The target was an odorant binding protein from sand flies (Phlebotominae).

Target sequence: MKFTSAFFLFAFVTIATAITEEQKKKAQEHMQACSQEIGVSADKVANIRKGDFSNSDEKTQCFVDCFFKKVGFMNGDGAFQEKVAIEKLSQGDTDRRKVEQVVNKCKGEKGAGKCETAYKIYKCSYEARAELL

Starting nanobody, numbered sequentially along the chain: QVQLVESGGGLVQAGGSLRLSCAASGRTSSIDLMGWFRQAPGKERESVAAILWFTGKTHYADSVKGRFTISRDNSKNTVYLQMNSLKPEDTAVYYCAAELRSEVLPIWGTVYWGQGTQVTVSS

In silico complex, binder last:
């Protein structure tokens, strides 16, 4: 047996991150900016991040639109930017095929306006994780 | 970090039942979903079942629908797989997995794996 197994099993714990640390920091900055711009409470943002879509109001939906615009997933006209989303979400060790499947499933979601459209795309993407796990 | 410990595997005759458990510990408040995978010798690992942690929404592979049920106990940070009407082709190592909340979209969160538990179904 090789020596590499016993002393450095910490590799079992260090799962490669799906996105870069720079991308994570930028995402946190955008979320804070959007919370301030939209005036949505931290609790409502926390709820949609954990998958609680039961009580989302218009401000929560507009927070998603604000965030998607800052990261480039939505443009100013409310159109979803499929290529940008696939490229940014496929950084790091993320499985690009799974990213493409989620984007293809959810890119056609439409709401009554820009905020609800962004919200529905996010909700669809969140729930599709269980199908594609 | 999150640690996952599976239990409940073993040897069972075809038509029998087993219940697998996976207890999560560590930074469990960030878990978005948990699921079960299996890998038979010489085959690729395949998904079996998953549950979205907050809503309890479930998804199953076609090969196990109607026979297997995934459930959770939030107070114990534990997910279960009830396996009924077991067949020899269900023989595999079963792995628990947990995906933590992502900073952007959910499918690129960190995935943690358990060590696996052997399930053997004899004819």

All structures and binding effects described here came from computation, not from measurement.

The first variant combined two binder substitutions, D32S in CDR1 and V111T in CDR3. D32 had rested against target Y126 and R129, with a hydrogen bond to the tyrosine and a salt bridge to the arginine, while V111 had no lasting contact. The modelled interface was essentially unchanged, and the starting design remained the current lead. S32 formed a hydrogen bond to target R129, which may have offset the lost interactions, and T111 stayed unengaged.

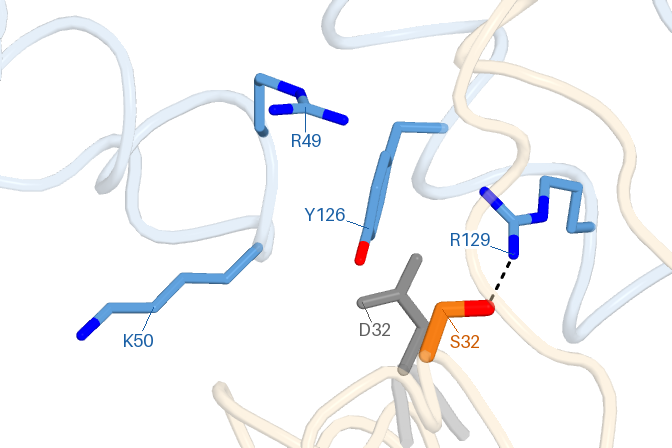
D32S near target R49, K50, Y126 and R129, with the old side chain in gray, the new one in orange and target residues in blue. Dashes in these pictures mark polar contacts in a single prediction; the text goes by what most predictions agree on, which may be fewer bonds.

R101E reversed a charge in CDR3, where the arginine had lain along target R49 and K50 and hydrogen-bonded to the R49 backbone. The substitution was computed to be unfavorable. No reliable pose emerged, so the reason could only be inferred: glutamate cannot donate that hydrogen bond, and a negative charge beside basic residues was apparently no replacement.

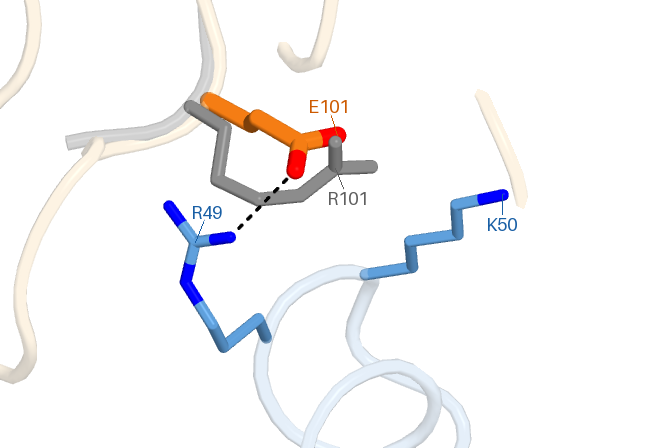
R101E beside target R49 and K50.

In CDR2, F54I replaced a ring that had packed against target K50 and D52. The modelled interface deteriorated. The binder could not be placed with confidence, but a branched side chain plausibly covered this target loop less well than a flat ring.

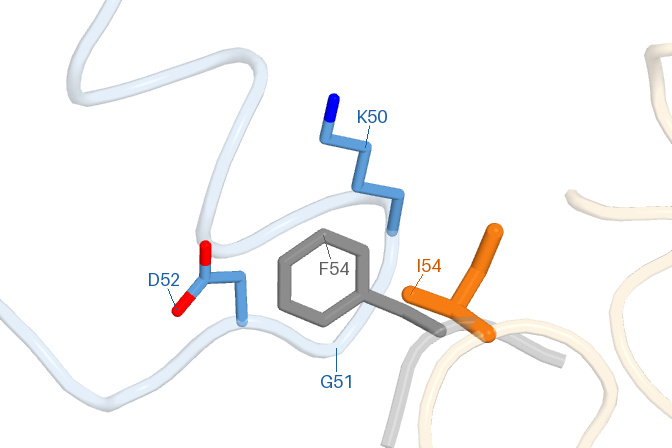
F54I at the target loop of K50, G51 and D52.

Binder S102, in CDR3, had hydrogen-bonded to target R49 through its backbone. Substituting it, as S102E, was computed to be unfavorable. The backbone bond survived, while binder V104 gained contact with target K24 and binder W108 lost contact with target T94. The larger, charged side chain may have disturbed the loop, though the contacts offered no clear explanation.

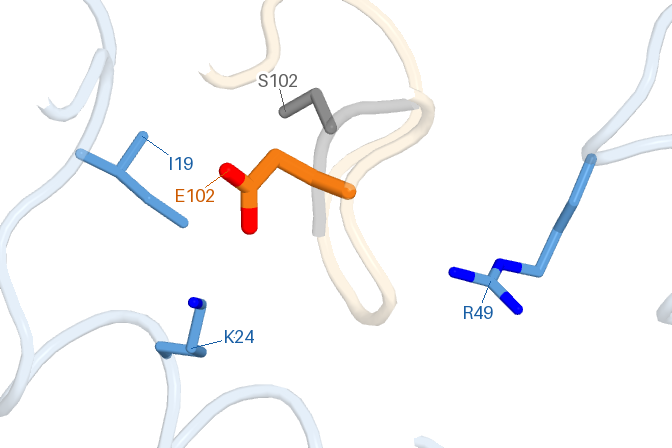
S102E with target I19, K24 and R49.

F54K put a flexible, positive side chain where the binder's ring had met target K50 and D52. The modelled interface deteriorated sharply, and no dependable pose was found. Loss of the ring probably mattered, as with isoleucine, and repulsion from target K50 may have added to the cost.

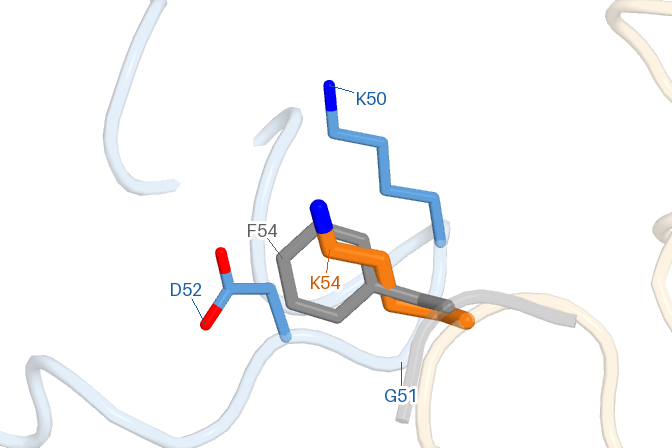
F54K near target K50, G51 and D52.

The next variant carried L105Y and P106I in CDR3. L105 had packed against target F73, L89 and Y122, whereas P106 had only grazed target Y126 and R129. The modelled interface improved, and this variant became the current lead. Y105 lay against target V71, F73, K88 and L89, while I106 met target F67 and Y122 and made a backbone hydrogen bond to the latter. Elsewhere, binder E103 gained a salt bridge to target K24, and binder L33 lost target L133. The pair probably filled this largely hydrophobic surface more completely, although this comparison could not divide the credit.

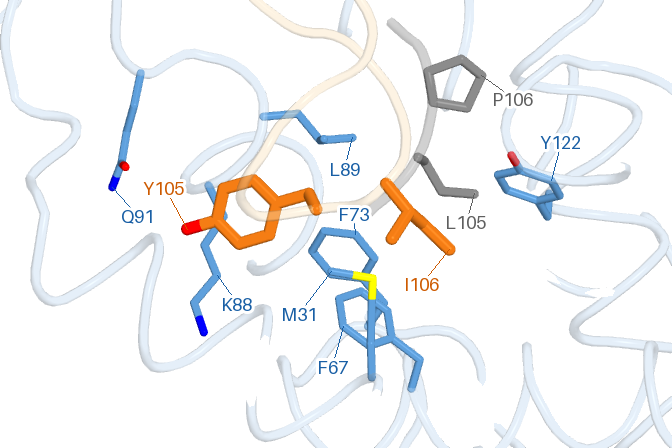
L105Y and P106I among target F67, F73, K88, L89 and Y122, with the old binder laid onto the new pose.

A50G removed the CDR2 methyl group that had rested on target A130. This was computed to be unfavorable. Glycine only brushed target A130 and L133, and contact with L133 passed from binder S47 to binder L33 and F37. Even a methyl group seemed to provide useful packing here, and glycine may also have loosened the backbone.

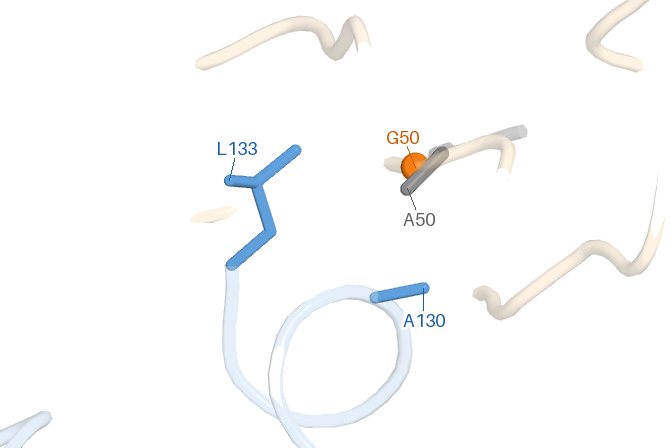
A50G beside target A130 and L133.

R101W placed a bulky ring where the binder's arginine had lain against target R49 and K50 and bonded to the R49 backbone. A large deterioration of the modelled interface followed. Tryptophan scarcely reached R49, and binder D32, L52 and F54 lost packing against target Y126, E127 and D52, respectively. The rigid ring apparently could not reproduce arginine's slender reach and polar tip.

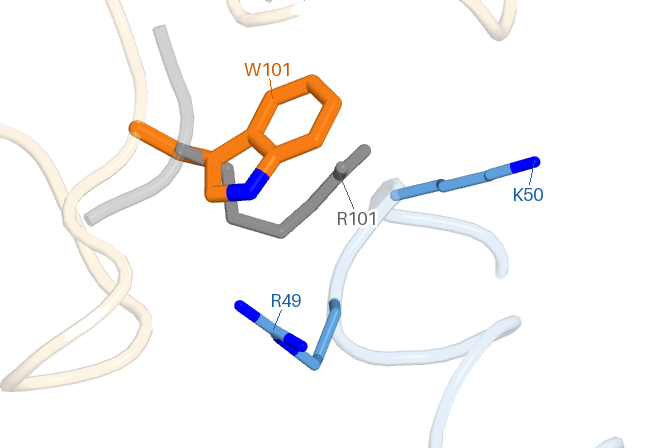
R101W next to target R49 and K50.

R101Y and I107D were then made together. Binder R101 had engaged target R49 and K50, and binder I107 had packed against target Y122, S125 and R129. The pair was computed to be strongly unfavorable. The pose shifted, leaving Y101 without a stable partner and D107 against target I19. The backbone bond to target R49 moved from binder S102 to E103. Losing the arginine and putting a charge at a packed position could each have contributed.

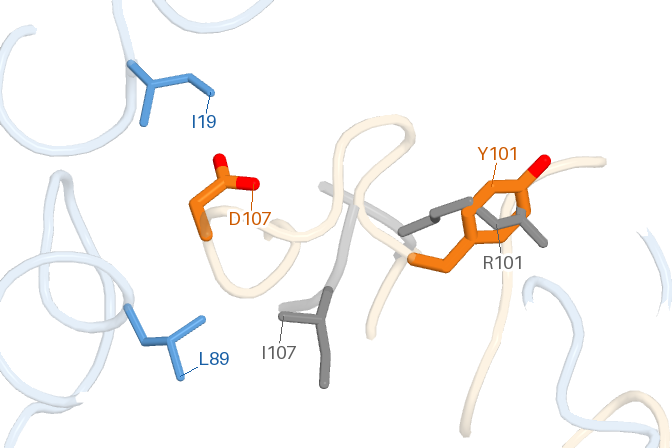
R101Y and I107D with target I19 and L89, the old binder overlaid on the new pose.

W108F reduced the size of a CDR3 aromatic residue that had sat among target L89, K98, V99, V102 and R129. The substitution was computed to be favorable and joined the current lead. Phenylalanine kept those partners and added target T94, although binder I106 lost its backbone hydrogen bond to target Y122. The smaller ring probably fitted this pocket more comfortably.

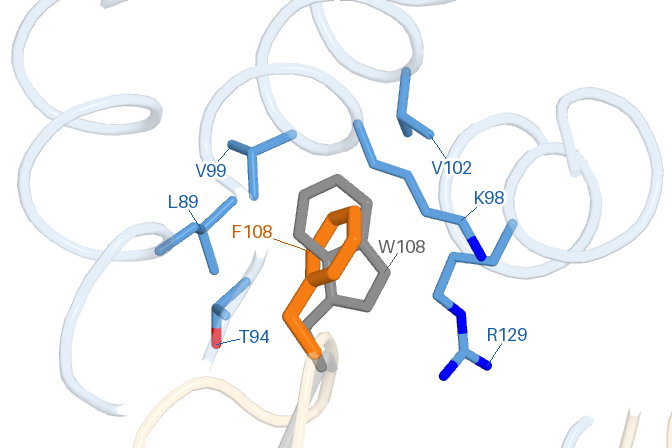
W108F among target L89, T94, K98, V99, V102 and R129.

Y105L restored the original leucine in place of the tyrosine that had touched target V71, F73, K88 and L89. The modelled interface deteriorated. In a shifted pose, leucine settled among target M31, I48, F63, V64, F67 and Y122, while binder R101 lost its bond to the target R49 backbone and binder V104 left target Q23 and K24. This reversion isolated a contribution from tyrosine, which may have held the loop in a position that suited its neighbors.

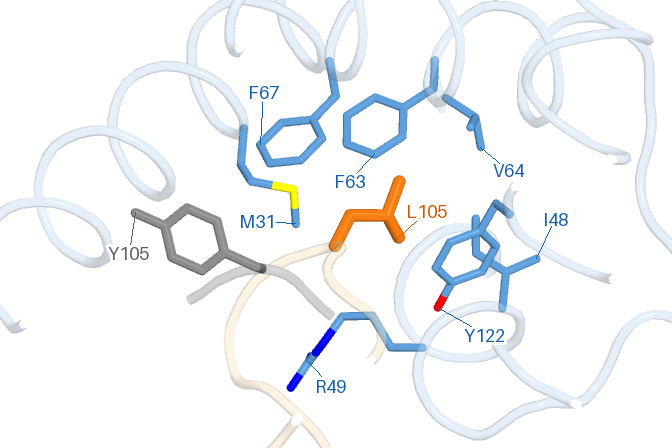
Y105L with target M31, I48, F63, V64, F67 and Y122, the old binder superimposed on the new pose.

T55S took a methyl group from a CDR2 residue that had only skimmed target G51. The modelled interface improved, and the substitution was carried into the current lead. Serine made no persistent contact, but binder D32 gained packing against target R129, as did binder L33 against target A130. The local contacts did not explain the gain, which may have been indirect.

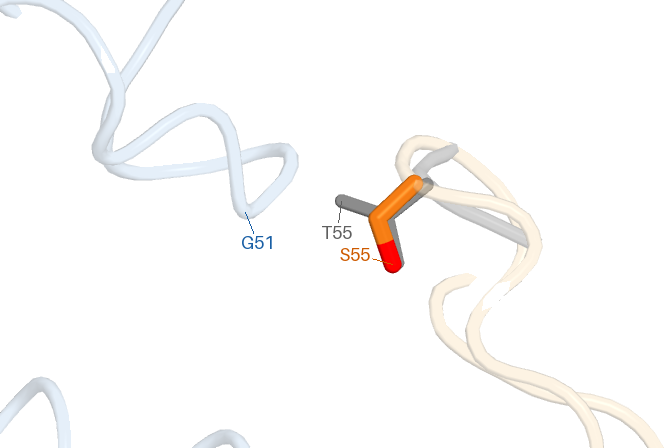
T55S near target G51.

In CDR1, L33D introduced an acid where leucine had packed against target R129 and A130. It was computed to be unfavorable. D33 formed a salt bridge with R129, and binder E99 gained one with target K98, but the leucine's packing disappeared, along with that of binder I107 on R129. The new charge pairs probably did not repay the lost nonpolar contact and the cost of stripping water from aspartate.

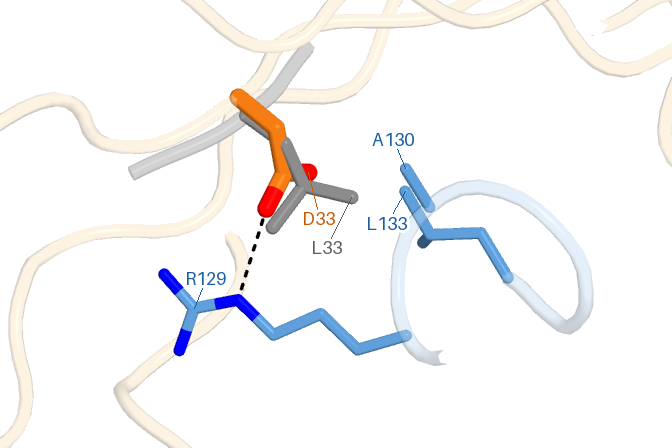
L33D beside target R129, A130 and L133.

F108W returned tryptophan to the site where the binder's phenylalanine had met target L89, T94, K98, V99, V102 and R129. The modelled interface deteriorated. Tryptophan touched the same residues, and binder I106 regained its hydrogen bond to target Y122, but binder I107 exchanged target R129 for F68. With the ring's partners unchanged, the difference probably lay in how its bulk was accommodated.

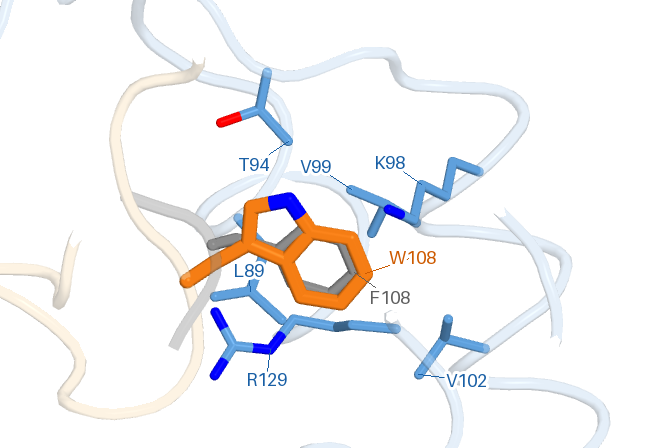
F108W surrounded by target L89, T94, K98, V99, V102 and R129.

Binder I107 had nestled against target L89, Y122, Y126 and R129. Replacing it with a polar residue of similar size, I107N, was computed to be unfavorable. Asparagine hydrogen-bonded to target S125 but gave up the packing, and binder F108 lost target T94. As the earlier aspartate variant had hinted, this position seemed to need a hydrophobic side chain.

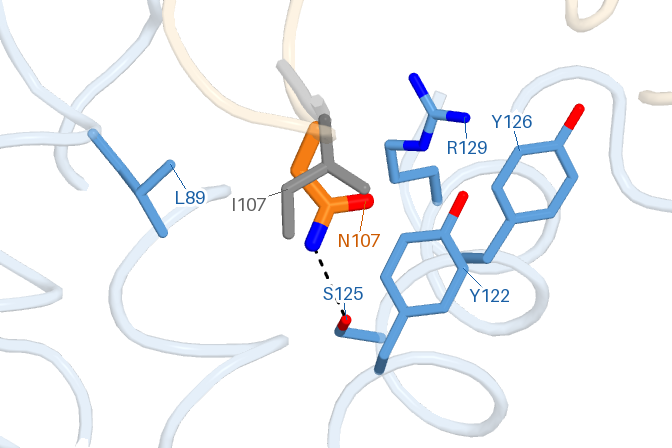
I107N with target L89, Y122, S125, Y126 and R129.

Another variant combined Y105L and F108W. Binder Y105 had contacted target V71, F73, K88 and L89, and binder F108 had occupied the adjoining pocket around target L89, V99 and V102. The modelled interface deteriorated greatly. The pose shifted, with L105 moving toward target I48, F63, V64, F67 and Y122, and W108 trading target K98 for A18. Binder R101 again lost its bond to the target backbone. Each reversion had been unfavorable alone, and their costs appeared to accumulate.

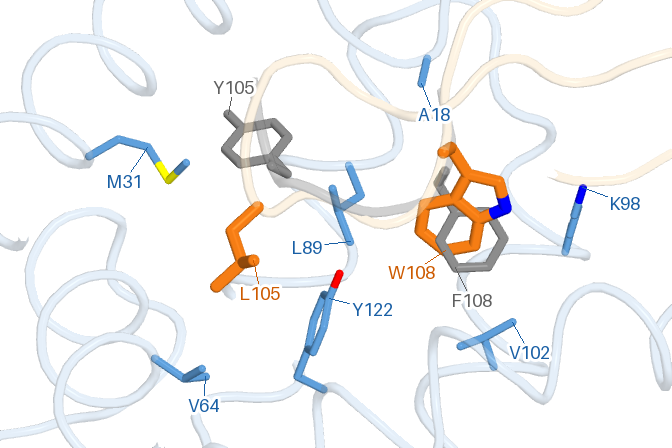
Y105L and F108W with target A18, M31, V64, L89, K98, V102 and Y122.

L33Q put a neutral amide in place of the binder leucine that had touched target R129 and A130. The change was computed to be unfavorable. Glutamine lay against target R129 and L133 but left A130, and binder I107 lost contact with R129. Aspartate had brought those same losses, suggesting that a nonpolar side chain suited this spot better than a polar one, charged or not.

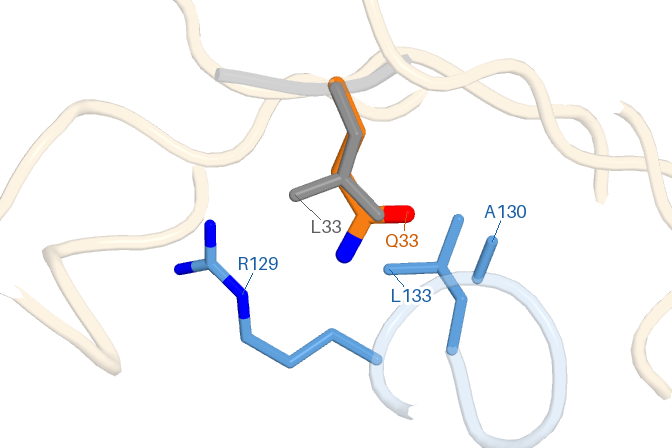
L33Q near target R129, A130 and L133.

The best design overall carried T55S, L105Y, P106I and W108F. Its modelled interface was greatly improved over the start and was predicted with confidence.

Final sequence: QVQLVESGGGLVQAGGSLRLSCAASGRTSSIDLMGWFRQAPGKERESVAAILWFSGKTHYADSVKGRFTISRDNSKNTVYLQMNSLKPEDTAVYYCAAELRSEVYIIFGTVYWGQGTQVTVSS

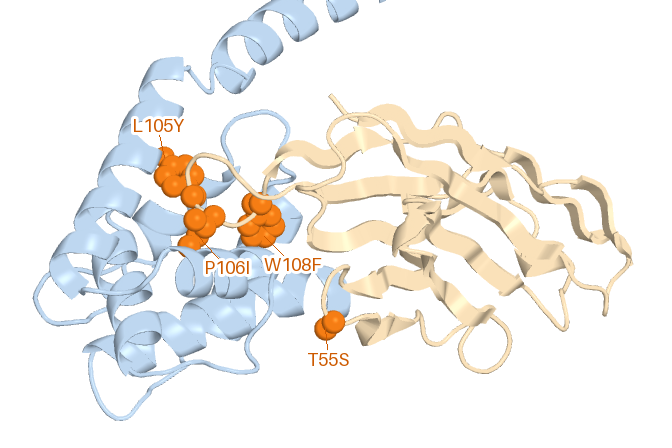
The whole final complex, with the target in pale blue, the binder in pale orange and the side chains that differ from the start as orange spheres.

Taken together, the predictions favored a binder whose CDR3 presented a hydrophobic stretch to the target surface around F67, F73, L89, V99 and Y122. That meant tyrosine rather than leucine at binder position 105, nonpolar isoleucine at 107 and phenylalanine rather than tryptophan at 108. Isoleucine at 106 packed alongside them, though it was never tested alone.

Around this core, the predictions favored binder R101, whose long side chain reached the backbone of target R49, and aromatic F54 against target K50 and D52. The target helix bearing R129 and A130 was best met by nonpolar binder L33 and small A50. Binder D32 and E99 paired with target R129, and binder E103 with target K24, although a variant with serine at 32 was tolerated. Serine was preferred to threonine at binder position 55 without a clear structural reason.

The changes to avoid, by these predictions, were replacing binder R101 or F54, trimming A50 to glycine, placing glutamate at 102, and making position 33 or 107 polar, even when that offered a new salt bridge or hydrogen bond.